Researcher: An arginine on a target loop, flanked by a valine and a proline, marks this site on a polyketide cyclase from Halobacteria. The binder is a nanobody.

The target sequence is: MVDERLTDGVRIGQLLASELSGNEGRLRSLTLADADPDVEPTPDGALAYRVVRGGENDGDLVAEAYVQPDRLRIEFVVAPDAAADAAGEADLRVRPKAVRPPRTLVFVEDGAQVKRALPAFEAVVDAIGEEQ

The starting nanobody is: QVQLQESGGGLVQPGGSLRLSCAASGFTFRGYDMSWVRQAPGEGREWVSSILGYRGSRYYADSVKGRFTIARDNVKNTLYLLMDSLKSDDTAVYYCAKQIGGNKGDDQDNYWGQGTQVTVSS

The two are predicted to dock like this:
């Protein structure tokens, strides 16, 4: 149970980072910023990396990835409704974050769900335009 | 453990200014979003301003835009709210908050200080 299904939040976060970094398709404008290779998960979620559009140093924030011991939490900071719709259609757990500016929380609870998170990123990129 | 302590409130005349401070400890202050929230007597809590960990992007409620400035000092682990052109409607207890999402059981929790009273009265 504990070790056969990939539920390690740090590893899930690494798999998503790999999917985003290598993407030459609709997500090619996204890059990772502020990555913490030594991140230790916490129950509240520890920041593992940010997802930005444009250059790493001056890109616009799209999302943040937080690692918890047994899952990854993605916080979408732009186009939160588009992210929620796409992630929900992909059968991922989705919650609004009661903050301002509003965010959509998407949870990736095992390694098999990593690729199912990509449509939410695609929806957000489409909502904010490809050249931004 | 996360600890937040607000200070700098007080009694001020309309049109006056105040600077609120929030000392933060128990977490890596740099890199996390912080917010100011206020609560007037008999009202619910009202979001005032946020500053992001990413590049310090700042956001304000419409009711305070142009009058309030949020700032942070990542060396001193301190969040600030600079309040100018104060009005009687700004009277409230002001809280700083470290807002988190997806805490245990998917419930969202926030860490709050104990608050500092701002009273704008003629």
């Amino acid at each position: 149970m504990v070790d056969e299904r990939l539920t390690d939040g740090v590893r899930i976060g690494q798999l998503l980072a790999s999917e985003l970094s290598g993407n030459e398709g609709r997500l090619r404008s996204l890059t990772l910023a502020d990555a913490d290779p030594d991140v230790e998960p916490t129950p509240d979620g520890a920041l593992a990396y940010r997802v930005v559009r444009g250059g790493e140093n001056d890109g616009d924030l799209v999302a943040e990835a937080y690692v918890q011991p047994d899952r990854l939490r993605i916080e979408f900071v732009v186009a939160p409704d588009a992210a929620a719709d796409a992630a929900g259609e992909a059968d991922l757990r989705v919650r609004p974050k009661a903050v301002r500016p509003p965010r959509t929380l998407v949870f990736v609870e095992d390694g098999a769900q990593v690729k199912r998170a990509l449509p939410a990123f695609e929806a957000v990129v489409d909502a904010i335009g490809e050249e931004q | 453990q996360v600890q937040l302590q607000e200070s700098g409130g007080g009694l001020v005349q309309p049109g006056g200014s105040l600077r609120l401070s929030c000392a933060a400890s128990g977490f890596t202050f740099r890199g996390y979003d912080m917010s100011w929230v206020r609560q007037a007597p008999g009202e619910g809590r009202e979001w005032v301003s946020s500053i992001l960990g990413y590049r310090g992007s700042r956001y304000y409620a419409d009711s305070v835009k142009g009058r309030f400035t949020i700032a942070r000092d990542n060396v001193k682990n301190t969040l600030y709210l600079l309040m100018d052109s104060l009005k009687s409607d700004d009277t409230a207890v002001y809280y700083c908050a470290k807002q988190i999402g997806g805490n245990k059981g998917d419930d969202q929790d926030n860490y709050w200080g104990q608050g500092t009273q701002v009273t704008v009265s003629s």

Numbering runs sequentially along each chain, without an antibody scheme. How do the two meet?

Modeller: All structures and outcomes here are computed rather than measured, and each effect comes from comparing predicted interfaces. That arginine is target R100. The binder's framework W47 rests against it, while S50 in CDR2 hydrogen bonds to its backbone. CDR2 also reaches the target stretch from R50 to L61, CDR1 meets target R50 and R103, and CDR3 touches target D44, R73 and V99. This design is the current lead, and each mutant is built on and compared with whichever design leads at that point.

Researcher: What does D33T/Y54W do?

Modeller: It is a large predicted loss. In the lead, D33 in CDR1 forms a salt bridge with target R103, although it also sits near the like-charged E64. Y54 in CDR2 lies against target R50, V52, G59 and L61 and hydrogen bonds to the G59 backbone. Threonine removes the charge and tryptophan enlarges the ring. Either could matter, but the mutant has no reliable pose to show how.

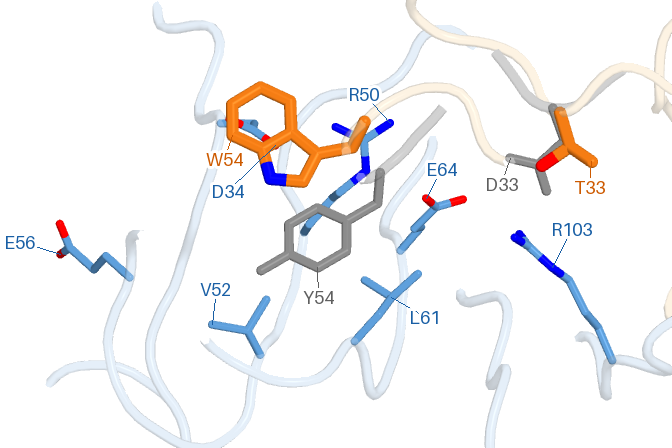
D33T/Y54W is laid onto the lead's pose near target R50, L61, E64 and R103, with old side chains gray, new ones orange and target residues blue. Dashes in these pictures mark polar contacts in a single prediction; the discussion ignores those that don't recur across predictions.

Researcher: And L52S/Y54G, both in CDR2?

Modeller: The calculation strongly disfavors it. Binder L52 only grazes target L61 and R103, whereas glycine at 54 removes a well-packed ring along with its hydroxyl. The tyrosine is the likelier cause, though the swaps come together and the new contacts are uncertain.

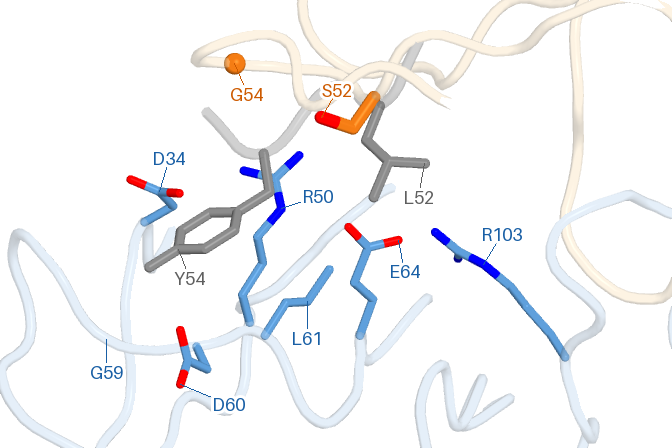
L52S/Y54G is overlaid on the lead's pose beside target R50, G59, L61 and R103.

Researcher: How does I100S in CDR3 fare?

Modeller: It is expected to be a weaker binder. The isoleucine sits against target D44, while serine only brushes D44 and K97. In this version of the loop, the shorter side chain seems to give up contact without replacing it.

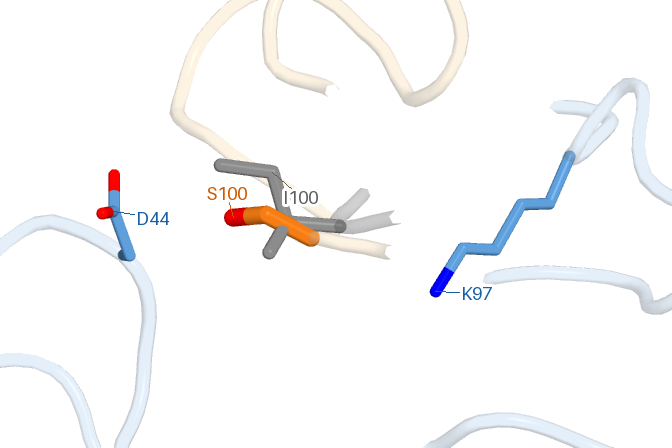
I100S is shown with target D44 and K97.

Researcher: What about Y54W alone?

Modeller: It is predicted to bind more weakly, and the tryptophan cannot be placed with confidence. Being aromatic is apparently not enough, so the target patch around G59 may need tyrosine's shape or its hydroxyl. The loss is smaller than with D33T/Y54W, which suggests that D33T adds a cost in that pair.

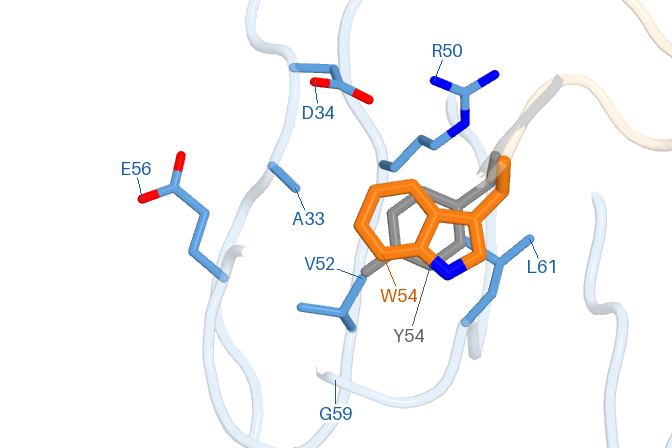
Y54W is shown among target R50, V52, G59 and L61.

Researcher: What happens with S50F/Y59F?

Modeller: That pair is computed to be very unfavorable. In the lead's CDR2, S50 bonds to the backbone of target R100, and Y59 leans on the neighboring P101. Phenylalanine at 50 has no hydroxyl to offer and could crowd the loop, while at 59 it keeps the ring. Without a dependable pose, I cannot divide the loss between them.

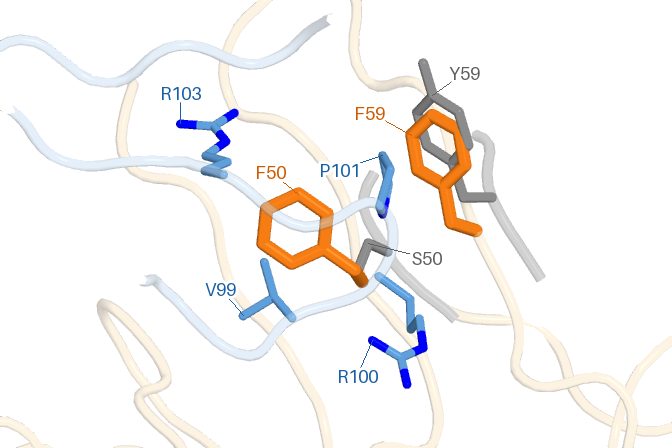
S50F/Y59F is shown by target V99, R100, P101 and R103.

Researcher: And Y59F/Y111F?

Modeller: This is also a large predicted loss, although only hydroxyl groups are removed. Y111 in CDR3 hydrogen bonds to target D44, which a phenylalanine side chain cannot do. Y59F appears in both this mutant and the previous one, so its hydroxyl may matter too, but that swap is not isolated and the binding mode is unresolved.

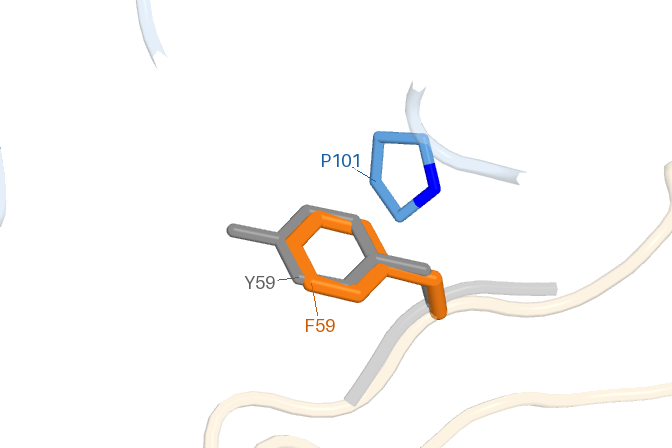
The Y59F swap is shown next to target P101.

Researcher: What does Y59E give?

Modeller: It is expected to be a much weaker binder, with no settled pose. Aromatic rings often stack well on proline, and a flexible, charged glutamate offers target P101 no comparable face. The nearby positive charge of target R100 apparently does not compensate.

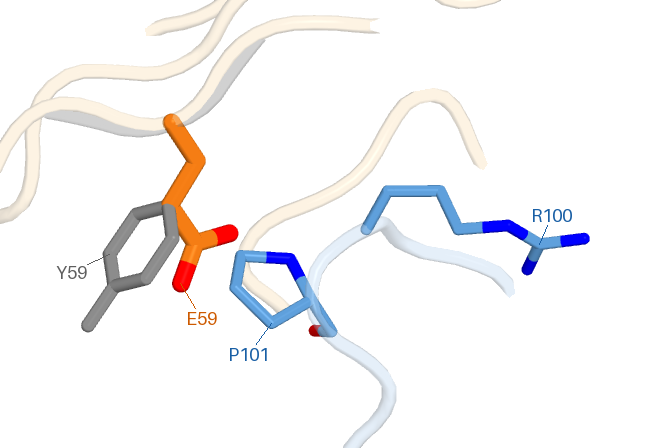
Y59E is laid onto the lead's pose near target R100 and P101.

Researcher: How about N103Y in CDR3?

Modeller: Predicted binding is essentially unchanged, so the swap is not kept. The asparagine hardly reaches target R71. Tyrosine hydrogen bonds to target R71, R93 and E109 and lies against R71, R93 and F107. These contacts do not explain the flat result, and they show that a busier interface need not be a better one.

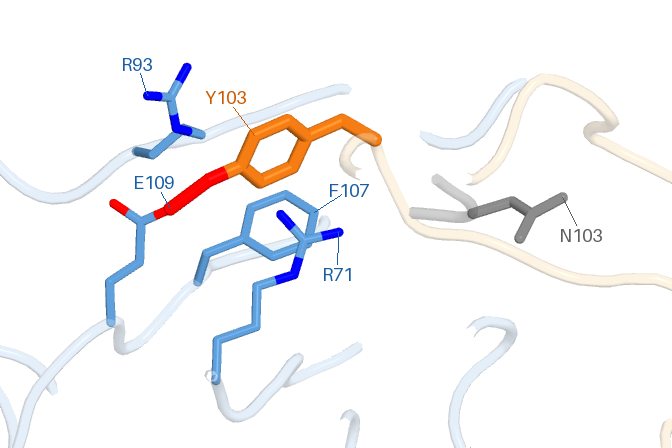
N103Y is shown with target R71, R93, F107 and E109, with the old binder laid onto the new pose.

Researcher: And N110Y, further along that loop?

Modeller: It is a predicted gain and becomes the current lead. Asparagine has no consistent partner, while tyrosine settles against target V99, plausibly shielding that hydrophobic side chain from water. The rest of CDR3 adjusts. The backbones of binder I100 and G101 gain hydrogen bonds to target K97 and R95 respectively, and binder D109 forms a salt bridge with R95. The bonds from G101 to target R73 and from Y111 to target D44 disappear, so the gain may reflect the whole rearrangement.

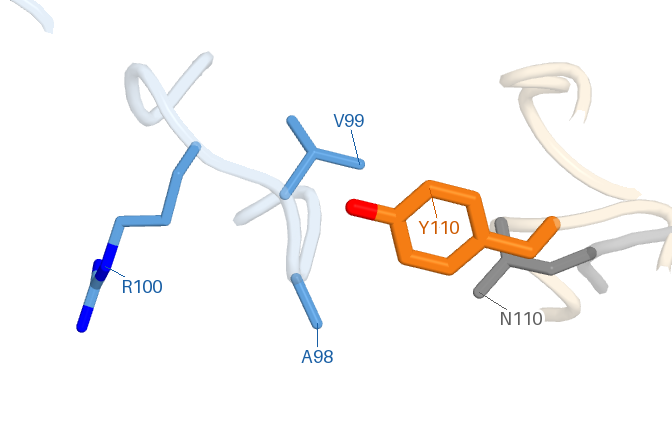
N110Y is shown beside target A98, V99 and R100.

Researcher: With Y110 in place, what does G102M do?

Modeller: The calculation disfavors it. This CDR3 position keeps its backbone hydrogen bond to target Q68 and adds one to R71, and the methionine touches target R73, R95, L105 and F107. However, binder Y32 loses its bond to the target L47 backbone and its contact with Y66, and binder G101 lets go of R95. Those losses may outweigh the local packing.

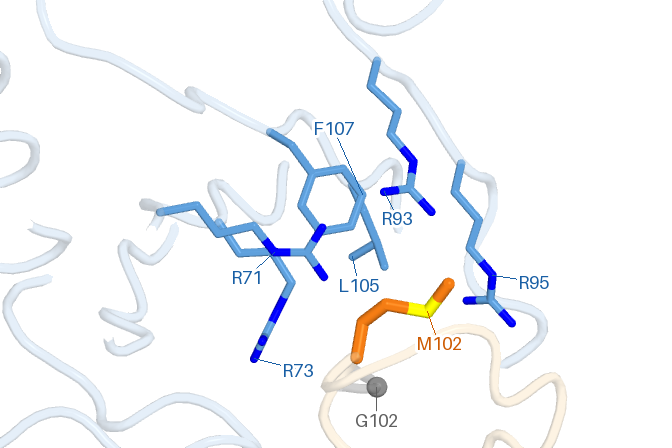
G102M is shown among target R73, R95, L105 and F107.

Researcher: What about D33S?

Modeller: It is predicted to bind far more weakly, and no trustworthy pose emerges. Serine would relieve repulsion from target E64, but it also gives up the salt bridge to target R103. Together with the D33T pair, this suggests that the bridge is worth more than the repulsion costs.

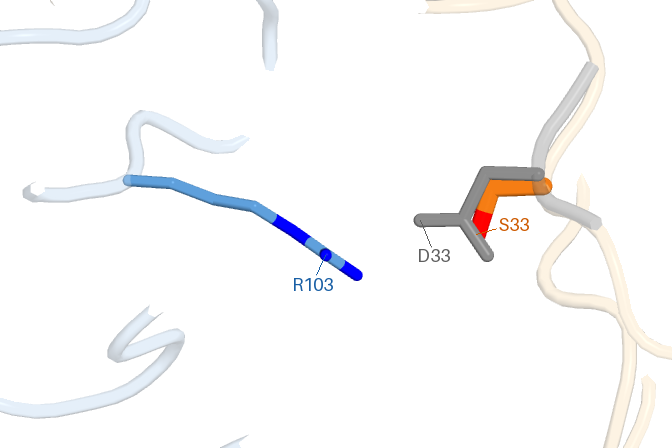
D33S is overlaid on the lead's pose next to target R103.

Researcher: How does G102M/Q108W fare?

Modeller: It is favored by the calculation, and both swaps join N110Y in the current lead. Binder Q108 only skims target R95, whereas tryptophan lies against R100, and its broad ring is a natural partner for arginine. M102 touches target R73 in place of the backbone bond to Q68. Binder G101 regains R73, N103 meets target L105, and D109 pairs backbone to backbone with target A98. The Y32 and G101 contacts lost with G102M alone are lost here too. Since G102M alone is unfavorable on the same lead, Q108W appears to make the difference, at least alongside methionine.

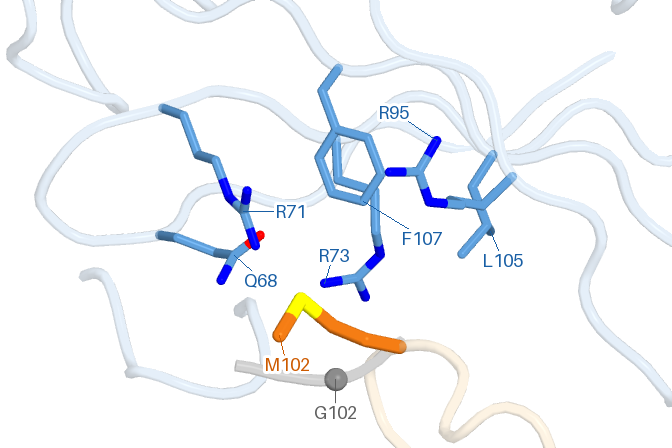
The G102M swap of this pair is shown with target Q68, R73, R95 and L105.

Researcher: And Q99R in CDR3?

Modeller: It is a large predicted loss. Glutamine hydrogen bonds to target K97 and nestles against K97 and V99. Arginine keeps V99, forms salt bridges with target E64 and E75, and bonds to Y66, but it leaves K97 and presses against the like-charged target R103. Binder G101 gains a bond to target D44, while M102 and N103 lose their packing on target R73 and L105. Repulsion and the disturbed loop plausibly cost more than the new bridges return.

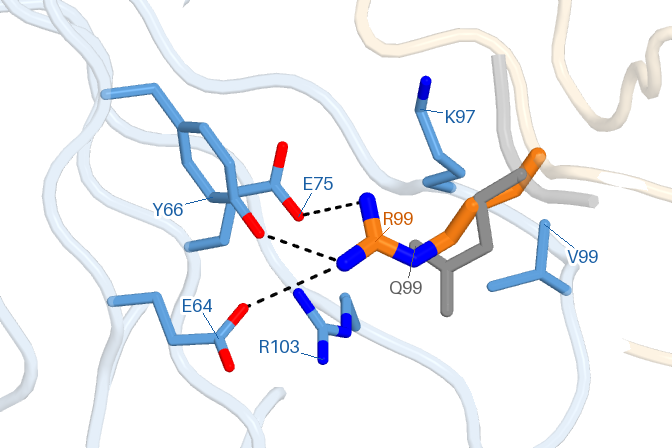
Q99R is shown among target E64, Y66, E75, K97, V99 and R103.

Researcher: What comes of S50D/D109G?

Modeller: It is computed to be highly unfavorable, and its placement is uncertain. In the lead, both positions hold the same target loop: S50 bonds to the R100 backbone, and D109 lies along K97 and A98 and bonds to the A98 backbone. Aspartate at 50 may put a charge where a neutral hydroxyl fits, and glycine at 109 removes a side chain and may loosen CDR3. Their shares cannot be separated.

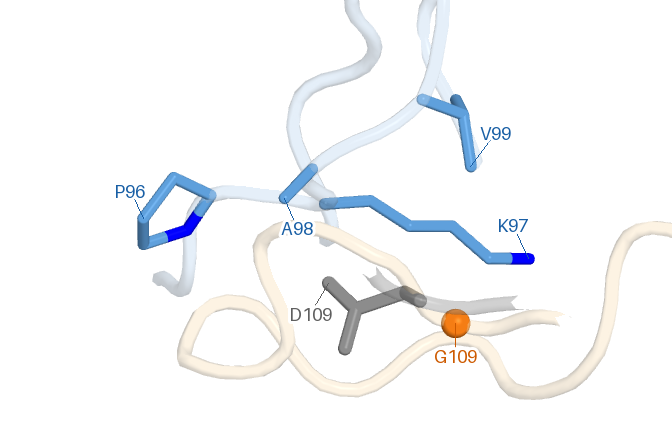
The D109G swap is laid onto the lead's pose by target P96, K97, A98 and V99.

Researcher: What does R58T/I100S do?

Modeller: It is predicted to bind more tightly, and both swaps are kept. Position 58 in CDR2 has no lasting target contact as either residue, and binder position 100 keeps its backbone bond to target K97. The differences lie elsewhere. Binder Y32 regains the target L47 backbone, K98 forms a salt bridge with target D44, and the G101 backbone also bonds to D44. Meanwhile, M102 and N103 leave target R73 and L105. I100S is unfavorable in the starting design, so either the altered CDR3 accommodates serine better or R58T helps indirectly. Neither swap can take the credit alone.

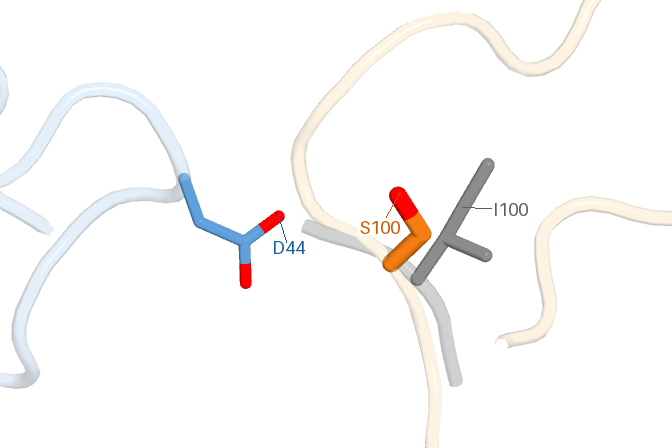
The I100S swap of this pair is shown near target D44.

Researcher: Which design comes out best overall?

Modeller: The one carrying R58T/I100S/G102M/Q108W/N110Y, which has a confidently modelled interface and is expected to be a much stronger binder than the start.

Its sequence is: QVQLQESGGGLVQPGGSLRLSCAASGFTFRGYDMSWVRQAPGEGREWVSSILGYRGSTYYADSVKGRFTIARDNVKNTLYLLMDSLKSDDTAVYYCAKQSGMNKGDDWDYYWGQGTQVTVSS

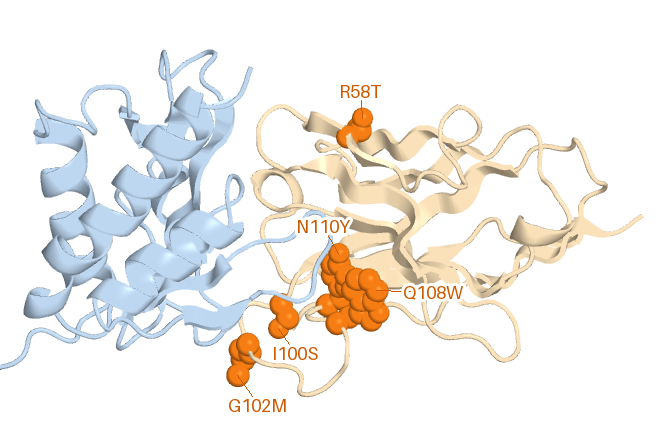
The whole final complex is shown with the target pale blue, the binder pale orange and the side chains that differ from the start as orange spheres.

Researcher: So what does this target want from a binder?

Modeller: The predictions favor aromatic rings around the target's V99, R100 and P101 loop, supplied by binder W47, Y59, W108 and Y110. They also favor polar partners along that loop: a small hydroxyl at binder 50, neutral glutamine at 99 and aspartate at 109, although the evidence for 50 and 109 comes from paired swaps. Beyond the loop, they favor tyrosine at 54 for the patch around target G59 and aspartate at 33 for target R103. In the best design, binder K98, G101 and Y111 also give target D44 a positive charge and hydrogen bond donors.

They argue against neutralizing binder D33, replacing Y54 with a larger ring or none, putting an acid at 59, stripping the hydroxyls from Y59 and Y111 together, or placing arginine at 99 beside target R103. Serine at 100 and methionine at 102 are favored only in combination with other swaps, so each is best judged with the whole of CDR3 in view.